Reshaping a minibinder against a bacterial DUF3052 protein

A tryptophan on a strand of the target, a bacterial DUF3052 domain-containing protein, was the lone aromatic residue in a binding site formed largely by loops and a short stretch of helix. Its partner was a helical minibinder of 76 residues. All structures and binding changes described here were computed, not measured.

Target sequence: MAGYSGKSLVDKLGIKPRTRIAILNAPRGYRKTLGKLPPGVTVTATASGSFPFIHFFTPSRDILEAQLSALLRALAPAGTLWISWPKKSSGVETDITEDVVRAVALPTGLVDVKVAAIDGVWSGLKLVRRLKNRT

Starting binder: SEEEEAQEEQILQRLRRSFRMILRSNGEPEEAEATAKALAARYLERIRESGRYSRRLLQRIRRLYDQFLRFVRKRA

This is the structural model for those sequences.
């Protein structure tokens, strides 16, 4: 049940208070979809720095492959990386599926944690570094 | 050769498709430009690494990127 014991999108994504987060290539209006953030959260739209939380949106495998190294460099050792792509049902052109995200991300030393619907258009896959790659 | 020209055309079609996807993802213009730049740079890097590059292909990639930038800025 939303608003009482149900999860907001913020809770689903795991955004914590007093956290510096990066939200990259998000569709216009995503901040409204995301809603109220926990206290002390700062949001940037660039991958410059080190972030405990990154959410990256892309419809294109080429783009994901081209930018993944930079995302990894910006991801704190214990950080969470969410990669989002358009659902097949959305009508938005994409060559990304959940399996494609895994095929691109897992060889880099990430492991997938869970899949979630972000909104009516976008799905997301939560990724973290393998424990040995957090040093 | 005709085979090399076909390969070059496939490369450009793939890049054009990715640029189109950037536009349709409804993102902010500045991020679209940065993403397109990173993608174009990777295409140029792959061509250089292959050891078989055409100056014509490099120029066409540059023109496609420039055309994309104009389109993004016009929509901004």
């Amino acid at each position: 049940m939303a608003g009482y014991s149900g999860k907001s999108l913020v809770d689903k994504l795991g955004i914590k208070p007093r956290t510096r987060i990066a939200i990259l290539n998000a569709p216009r209006g995503y901040r409204k979809t995301l809603g109220k953030l926990p206290p002390g959260v700062t949001v940037t739209a660039t991958a410059s720095g080190s972030f405990p939380f990154i959410h990256f949106f892309t419809p294109s495998r080429d783009i994901l492959e081209a930018q993944l190294s930079a995302l990894l460099r910006a991801l704190a050792p214990a950080g969470t990386l969410w990669i989002s792509w358009p659902k097949k049902s959305s009508g938005v052109e994409t060559d990304i599926t959940e399996d494609v995200v895994r095929a691109v991300a897992l060889p880099t030393g990430l492991v997938d944690v869970k899949v979630a619907a972000i909104d009516g258009v976008w799905s997301g896959l939560k990724l973290v570094r393998r424990l040995k790659n957090r040093t | 050769s005709e085979e090399e020209e076909a390969q070059e055309e496939q490369i450009l079609q793939r890049l054009r498709r990715s640029f189109r996807m950037i536009l349709r993802s409804n993102g902010e213009p500045e991020e679209a430009e940065a993403t397109a730049k990173a993608l174009a740079a990777r295409y140029l890097e792959r061509i250089r690494e292959s050891g078989r590059y055409s100056r014509r292909l490099l120029q066409r990639i540059r023109r496609l990127y420039d055309q994309f930038l104009r389109f993004v800025r016009k929509r901004a």

In the starting model, the binder's first helix presented R17, R20 and R24 to an acidic target loop containing E93 and D95. Binder M21 lay between that loop and target P59 and S60, while binder S25 reached the tryptophan, W122. The binder's following loop passed target R28, and its second helix ran along target N25, D62, I63 and A66. Each variant was made from the best design so far and compared with it.

The swap L39S, in the binder's second helix, gave a large predicted loss. Leucine had rested against target D62 and I63, whereas the serine variant could not be placed reliably on the target. A small polar side chain probably left the hydrophobic I63 poorly covered.

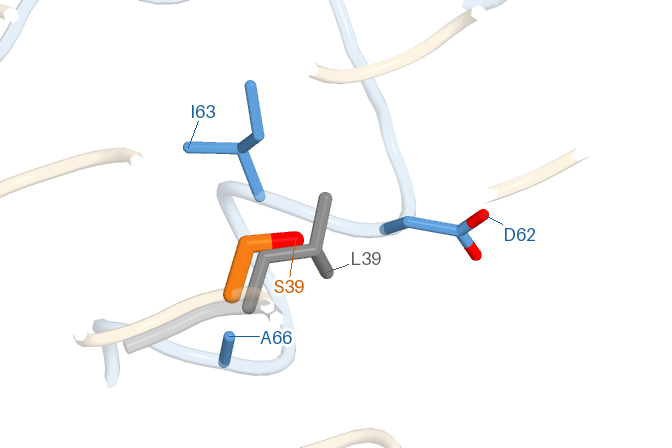
L39S beside target D62, I63 and A66, with the old side chain in gray, the new one in orange and target residues in blue. Each close-up shows one of several predicted models, with close polar atoms joined by dashes; a bond that most other predictions lack is treated as absent in the text.

E28H and Y43K together came out behind in the prediction. Binder E28, in the loop, had formed a salt bridge with target R28, and Y43, in the second helix, had hydrogen-bonded to target D62. The variant had no dependable binding geometry, and the loss could not be assigned to either swap.

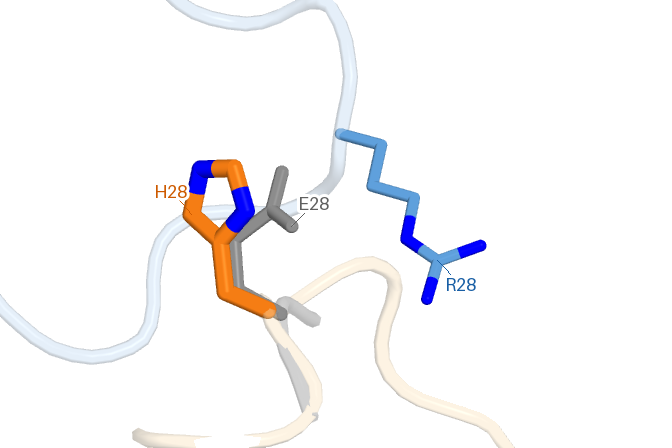
E28H near target R28, with the variant laid onto the earlier design's pose.

E28D alone was predicted to destabilize the complex. Aspartate kept the negative charge but was a carbon shorter, so it may have reached target R28 less easily. The variant's placement was too uncertain to confirm this.

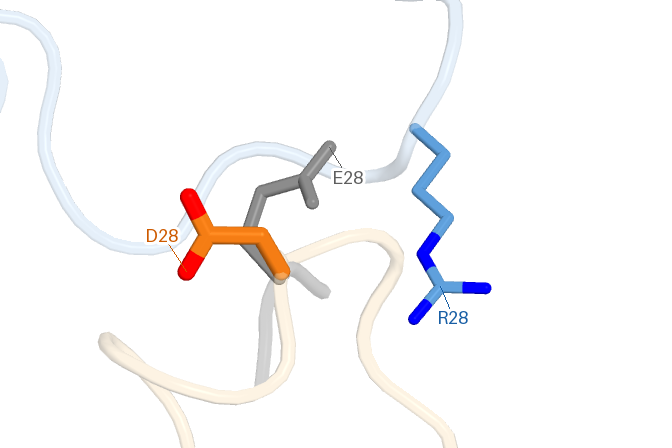
E28D and target R28, with the variant superimposed on the earlier design's pose.

For I22V, in the first helix, the predicted effect was negative. Isoleucine had leaned on target I63, and with valine no convincing arrangement emerged. Removing even a single carbon plausibly loosened this hydrophobic contact.

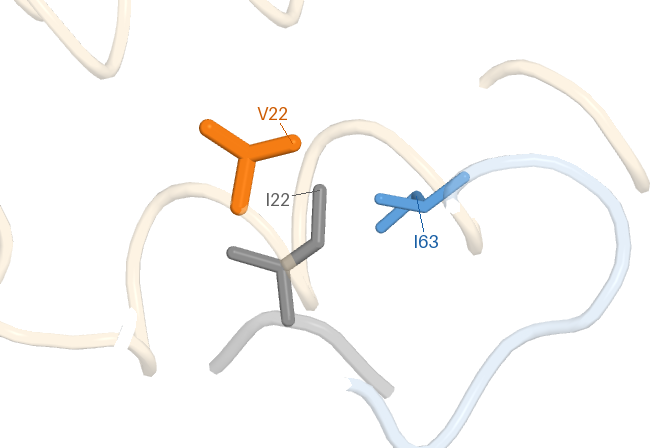
I22V next to target I63.

R20K, also in the first helix, brought a predicted loss. Arginine had made a salt bridge with target E93, while the lysine variant's position remained unclear. Positive charge alone seemed insufficient, perhaps because arginine reaches farther and can offer a carboxylate paired hydrogen bonds.

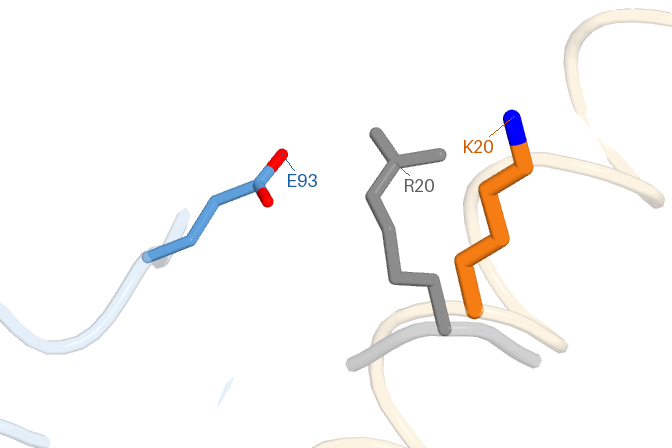
R20K facing target E93.

R20V came out behind in the prediction as well. The model gave no trustworthy view of the new contacts, but a short, uncharged valine had no means of replacing the salt bridge to target E93.

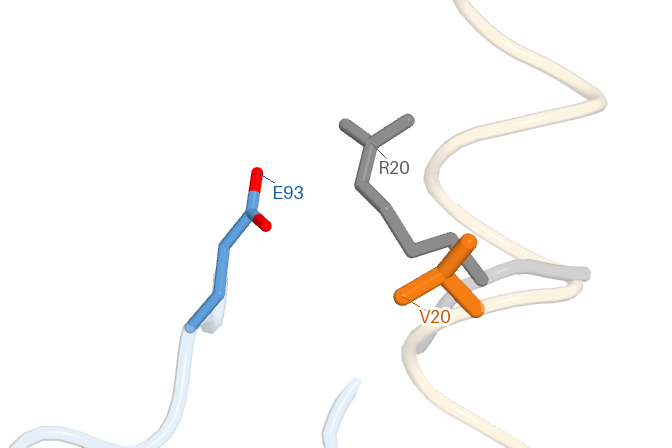
R20V with target E93.

Combining R17I in the first helix with G27S in the loop had a negative predicted effect. Binder R17 had formed salt bridges with target E93 and D95, whereas isoleucine only grazed E93. Binder G27 had hydrogen-bonded through its backbone to target R28, and serine instead sat against target N25. Either lost polar interaction could have been responsible.

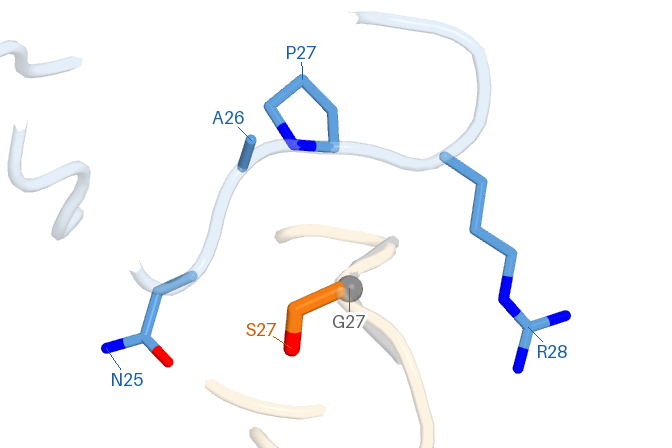
G27S beside target N25, A26, P27 and R28.

R20F was predicted to destabilize the complex, and the variant found no well-defined place on the target. With lysine, valine and phenylalanine all falling short, neither charge nor bulk appeared to substitute for arginine's pairing with target E93. The starting binder remained the best design so far.

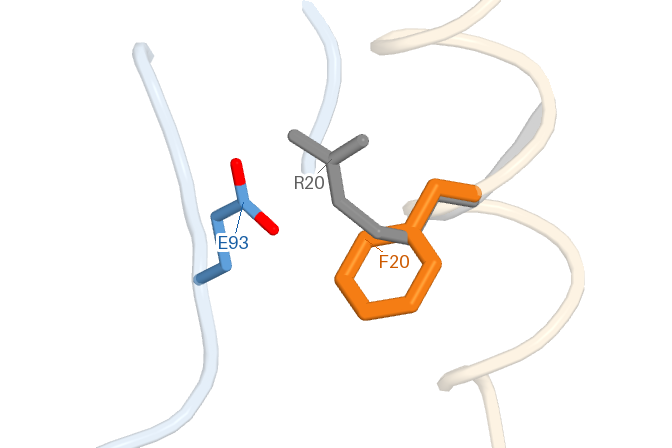
R20F near target E93, with the variant overlaid on the earlier design's pose.

R42H, in the second helix, produced a predicted gain. Arginine had touched target A66 without forming a salt bridge, and histidine lay against both E65 and A66. The compact ring may have fitted this helical surface better than a long, flexible chain. The swap was carried forward.

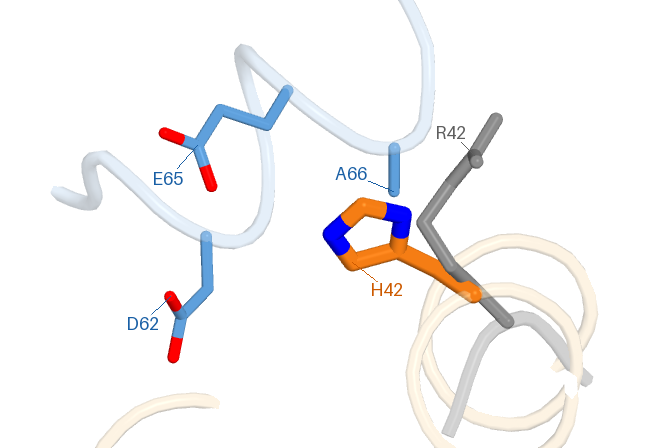
R42H alongside target D62, E65 and A66.

E31R, early in the second helix, led to a predicted loss. Glutamate had hydrogen-bonded to the backbone of target N25, while arginine bonded to the backbone of target A45 instead. Since the swap turned a hydrogen-bond acceptor into a donor, the result suggested that an acceptor near N25 was the more useful choice.

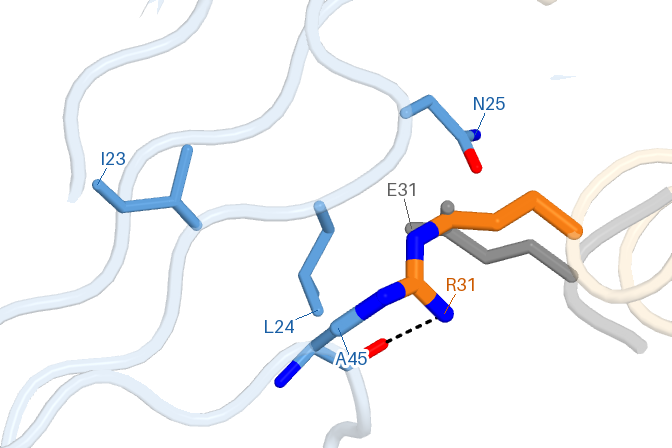
E31R among target I23, L24, N25 and A45.

With I22L, the binder came out far ahead in the prediction. Leucine met target I63, just as isoleucine had. Elsewhere, binder R14 gained a salt bridge to target D62 and binder S25 regained contact with target W122, while binder Y43 stopped resting against D62. Leucine branches farther from the backbone than isoleucine or valine and suits helices better, which may have let the whole helix settle more favorably. This swap joined R42H in the best design so far.

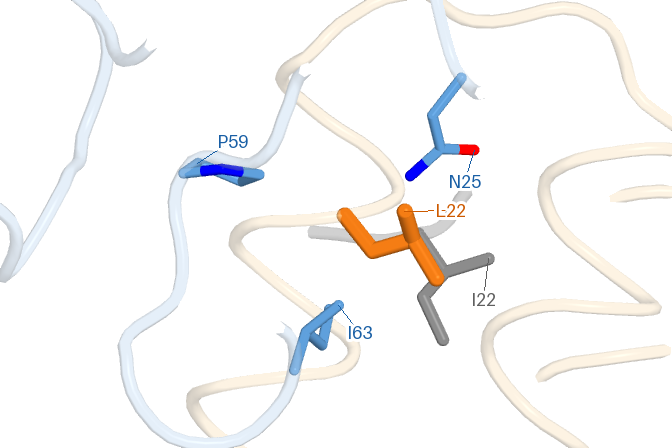
I22L with target N25, P59 and I63.

M21F, in the first helix, caused a large predicted loss. Methionine had nestled among target P59, S60, E93, T94 and D95. The binder shifted, and phenylalanine lay against target N25, T58, P59, I63 and W122. Although some new contacts formed, binder R20 and R24 lost their salt bridges to target E93, and binder S25 left target P59. The rigid ring apparently suited the original niche less well than flexible methionine.

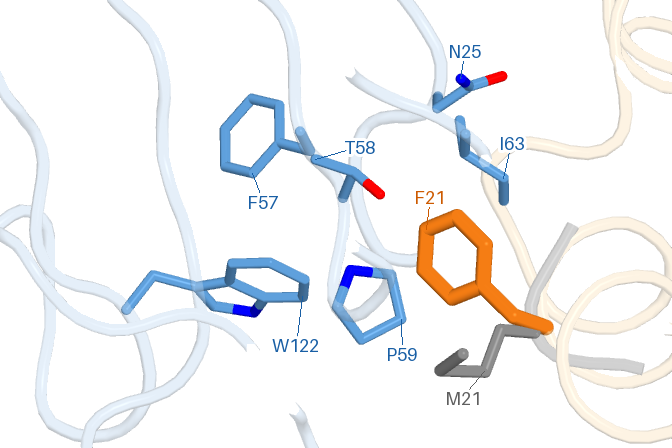
M21F near target N25, F57, T58, P59, I63 and W122, with the old binder laid onto the new pose.

Pairing M21F with the loop swap N26L was predicted to destabilize the complex severely. This time phenylalanine kept methionine's neighbors. Leucine preserved binder N26's backbone hydrogen bond to target R28 but not its snug contact with that residue, which binder E28 picked up. These modest changes did not explain so large a loss, though phenylalanine had also fared poorly alone.

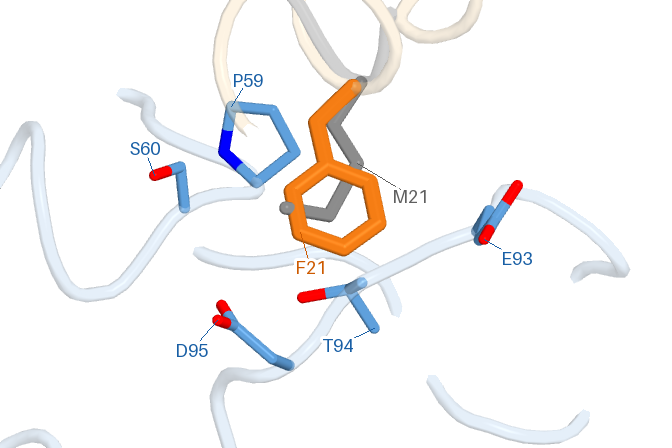
M21F amid target P59, S60, E93, T94 and D95.

R14I in the first helix, together with E28H, left the prediction essentially unchanged. Isoleucine touched target D62 without the old salt bridge, but binder R17 formed one with D62, possibly compensating. Binder E28 by now only brushed target A26 and R28, so histidine, which lay against R28, had no salt bridge to disrupt. Neither swap was kept.

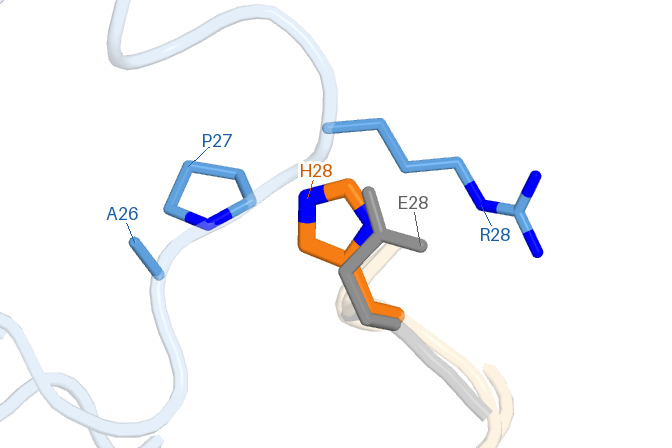
E28H next to target A26, P27 and R28.

G27P and Y43F together were predicted to stabilize the complex. Proline retained the backbone hydrogen bond to target R28 and added contact with target N25. Phenylalanine gave up tyrosine's hydrogen bond to target D62 and rested against that residue instead. Binder E28 and H42 also renewed their contacts with target R28 and E65, respectively. Proline may have stiffened the loop in a useful shape, but neither swap was tested alone. Both were carried forward.

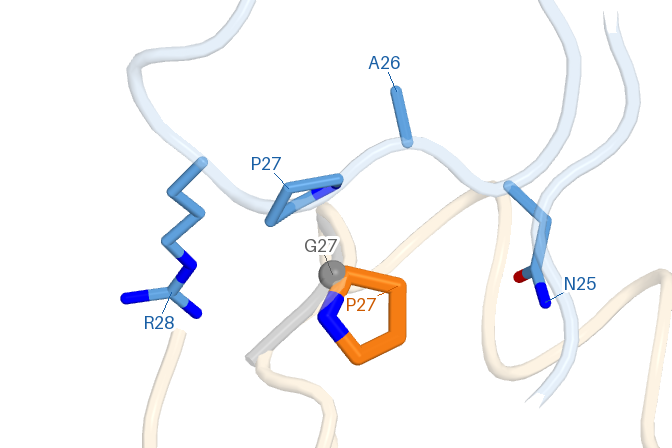
G27P beside target N25, A26, P27 and R28.

The predicted effect of E31Q was neutral. Glutamine kept glutamate's contacts with target N25 and A45, including the hydrogen bond to the N25 backbone, and added one to the A45 backbone. Unlike arginine, it could still accept a hydrogen bond, which seemed to matter more here than negative charge. The best design so far retained glutamate.

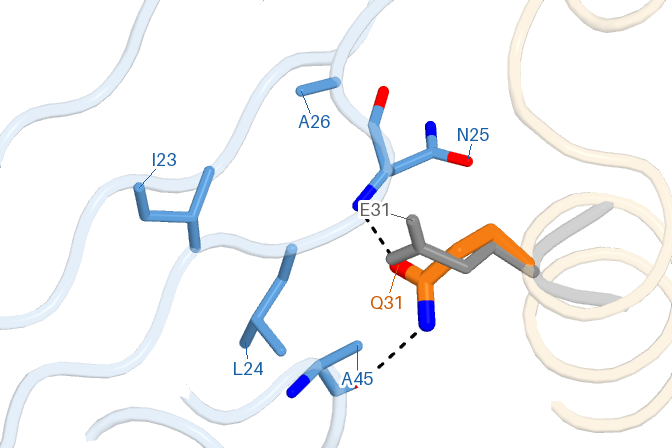
E31Q among target I23, L24, N25, A26 and A45.

E31Q combined with A76Q came out about level in the prediction. Binder Q31 again bonded to the backbones of target N25 and A45, and also touched target L24. Position 76, at the binder's end, had no lasting contact with the target before or after. The added contacts brought no evident benefit, and the pair was set aside.

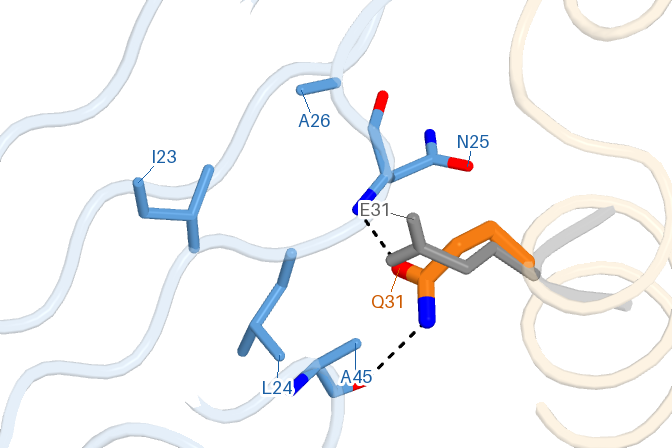
E31Q with target I23, L24, N25, A26 and A45 around it.

R70A, in the third helix, yielded neither a predicted gain nor a loss. Neither arginine nor alanine engaged the target consistently, as expected for a position away from the interface. The swap was not retained.

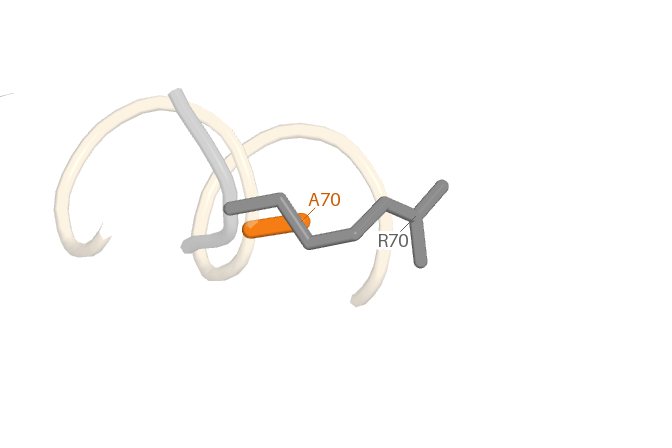
R70A, with no target residue close enough to be drawn.

M21I resulted in a predicted loss. Isoleucine still met target P59, S60 and E93 but no longer reached T94 or D95. Binder S18 gained a hydrogen bond to target D62, while binder P27 lost contact with target N25. Taken with the phenylalanine variants, this suggested that the niche preferred a long, unbranched side chain to hydrophobic bulk in general.

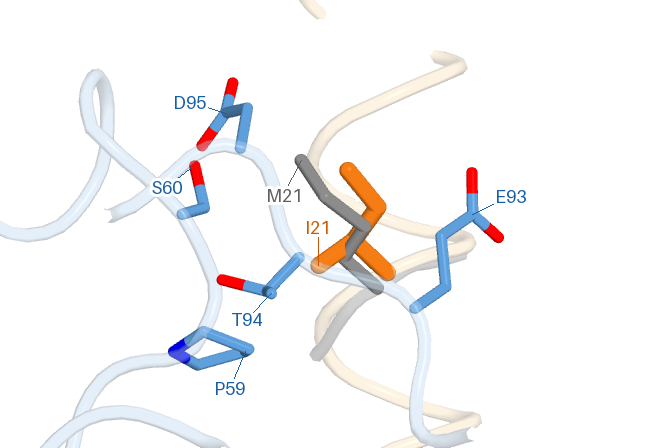
M21I amid target P59, S60, E93, T94 and D95.

The best design overall carried I22L, G27P, R42H and Y43F. It came out far ahead of the starting binder in the prediction, with a confidently modelled interface.

Final binder: SEEEEAQEEQILQRLRRSFRMLLRSNPEPEEAEATAKALAAHFLERIRESGRYSRRLLQRIRRLYDQFLRFVRKRA

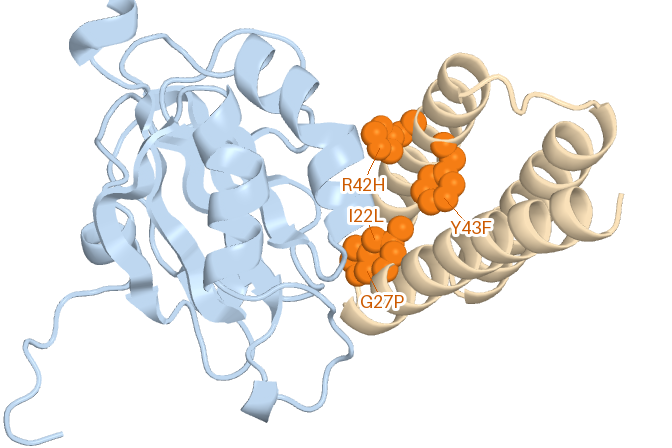
The whole final complex, with the target in pale blue, the binder in pale orange and side chains that differ from the start as orange spheres.

Against this target, the predictions favored a first helix with a flexible methionine at binder position 21, between target P59 and the acidic loop, flanked by arginines pairing with target E93 and D95. Of those arginines, only R20 was tested alone, and every replacement tried was unfavorable. Target I63 was best covered by leucines at binder positions 22 and 39. The predictions also favored a hydrogen-bond acceptor, glutamate or glutamine, at binder position 31 for the target N25 backbone, and histidine at position 42 against target E65 and A66. Proline at binder position 27 and phenylalanine at 43 were supported as a pair.

The changes to avoid on the binder, by the same predictions, were an aromatic or branched residue at 21, smaller side chains at 22 or 39, arginine at 31, and a shortened acid at 28 while it paired with target R28. Among the chemically similar side chains tried at this interface, length and branching often separated a predicted gain from a loss.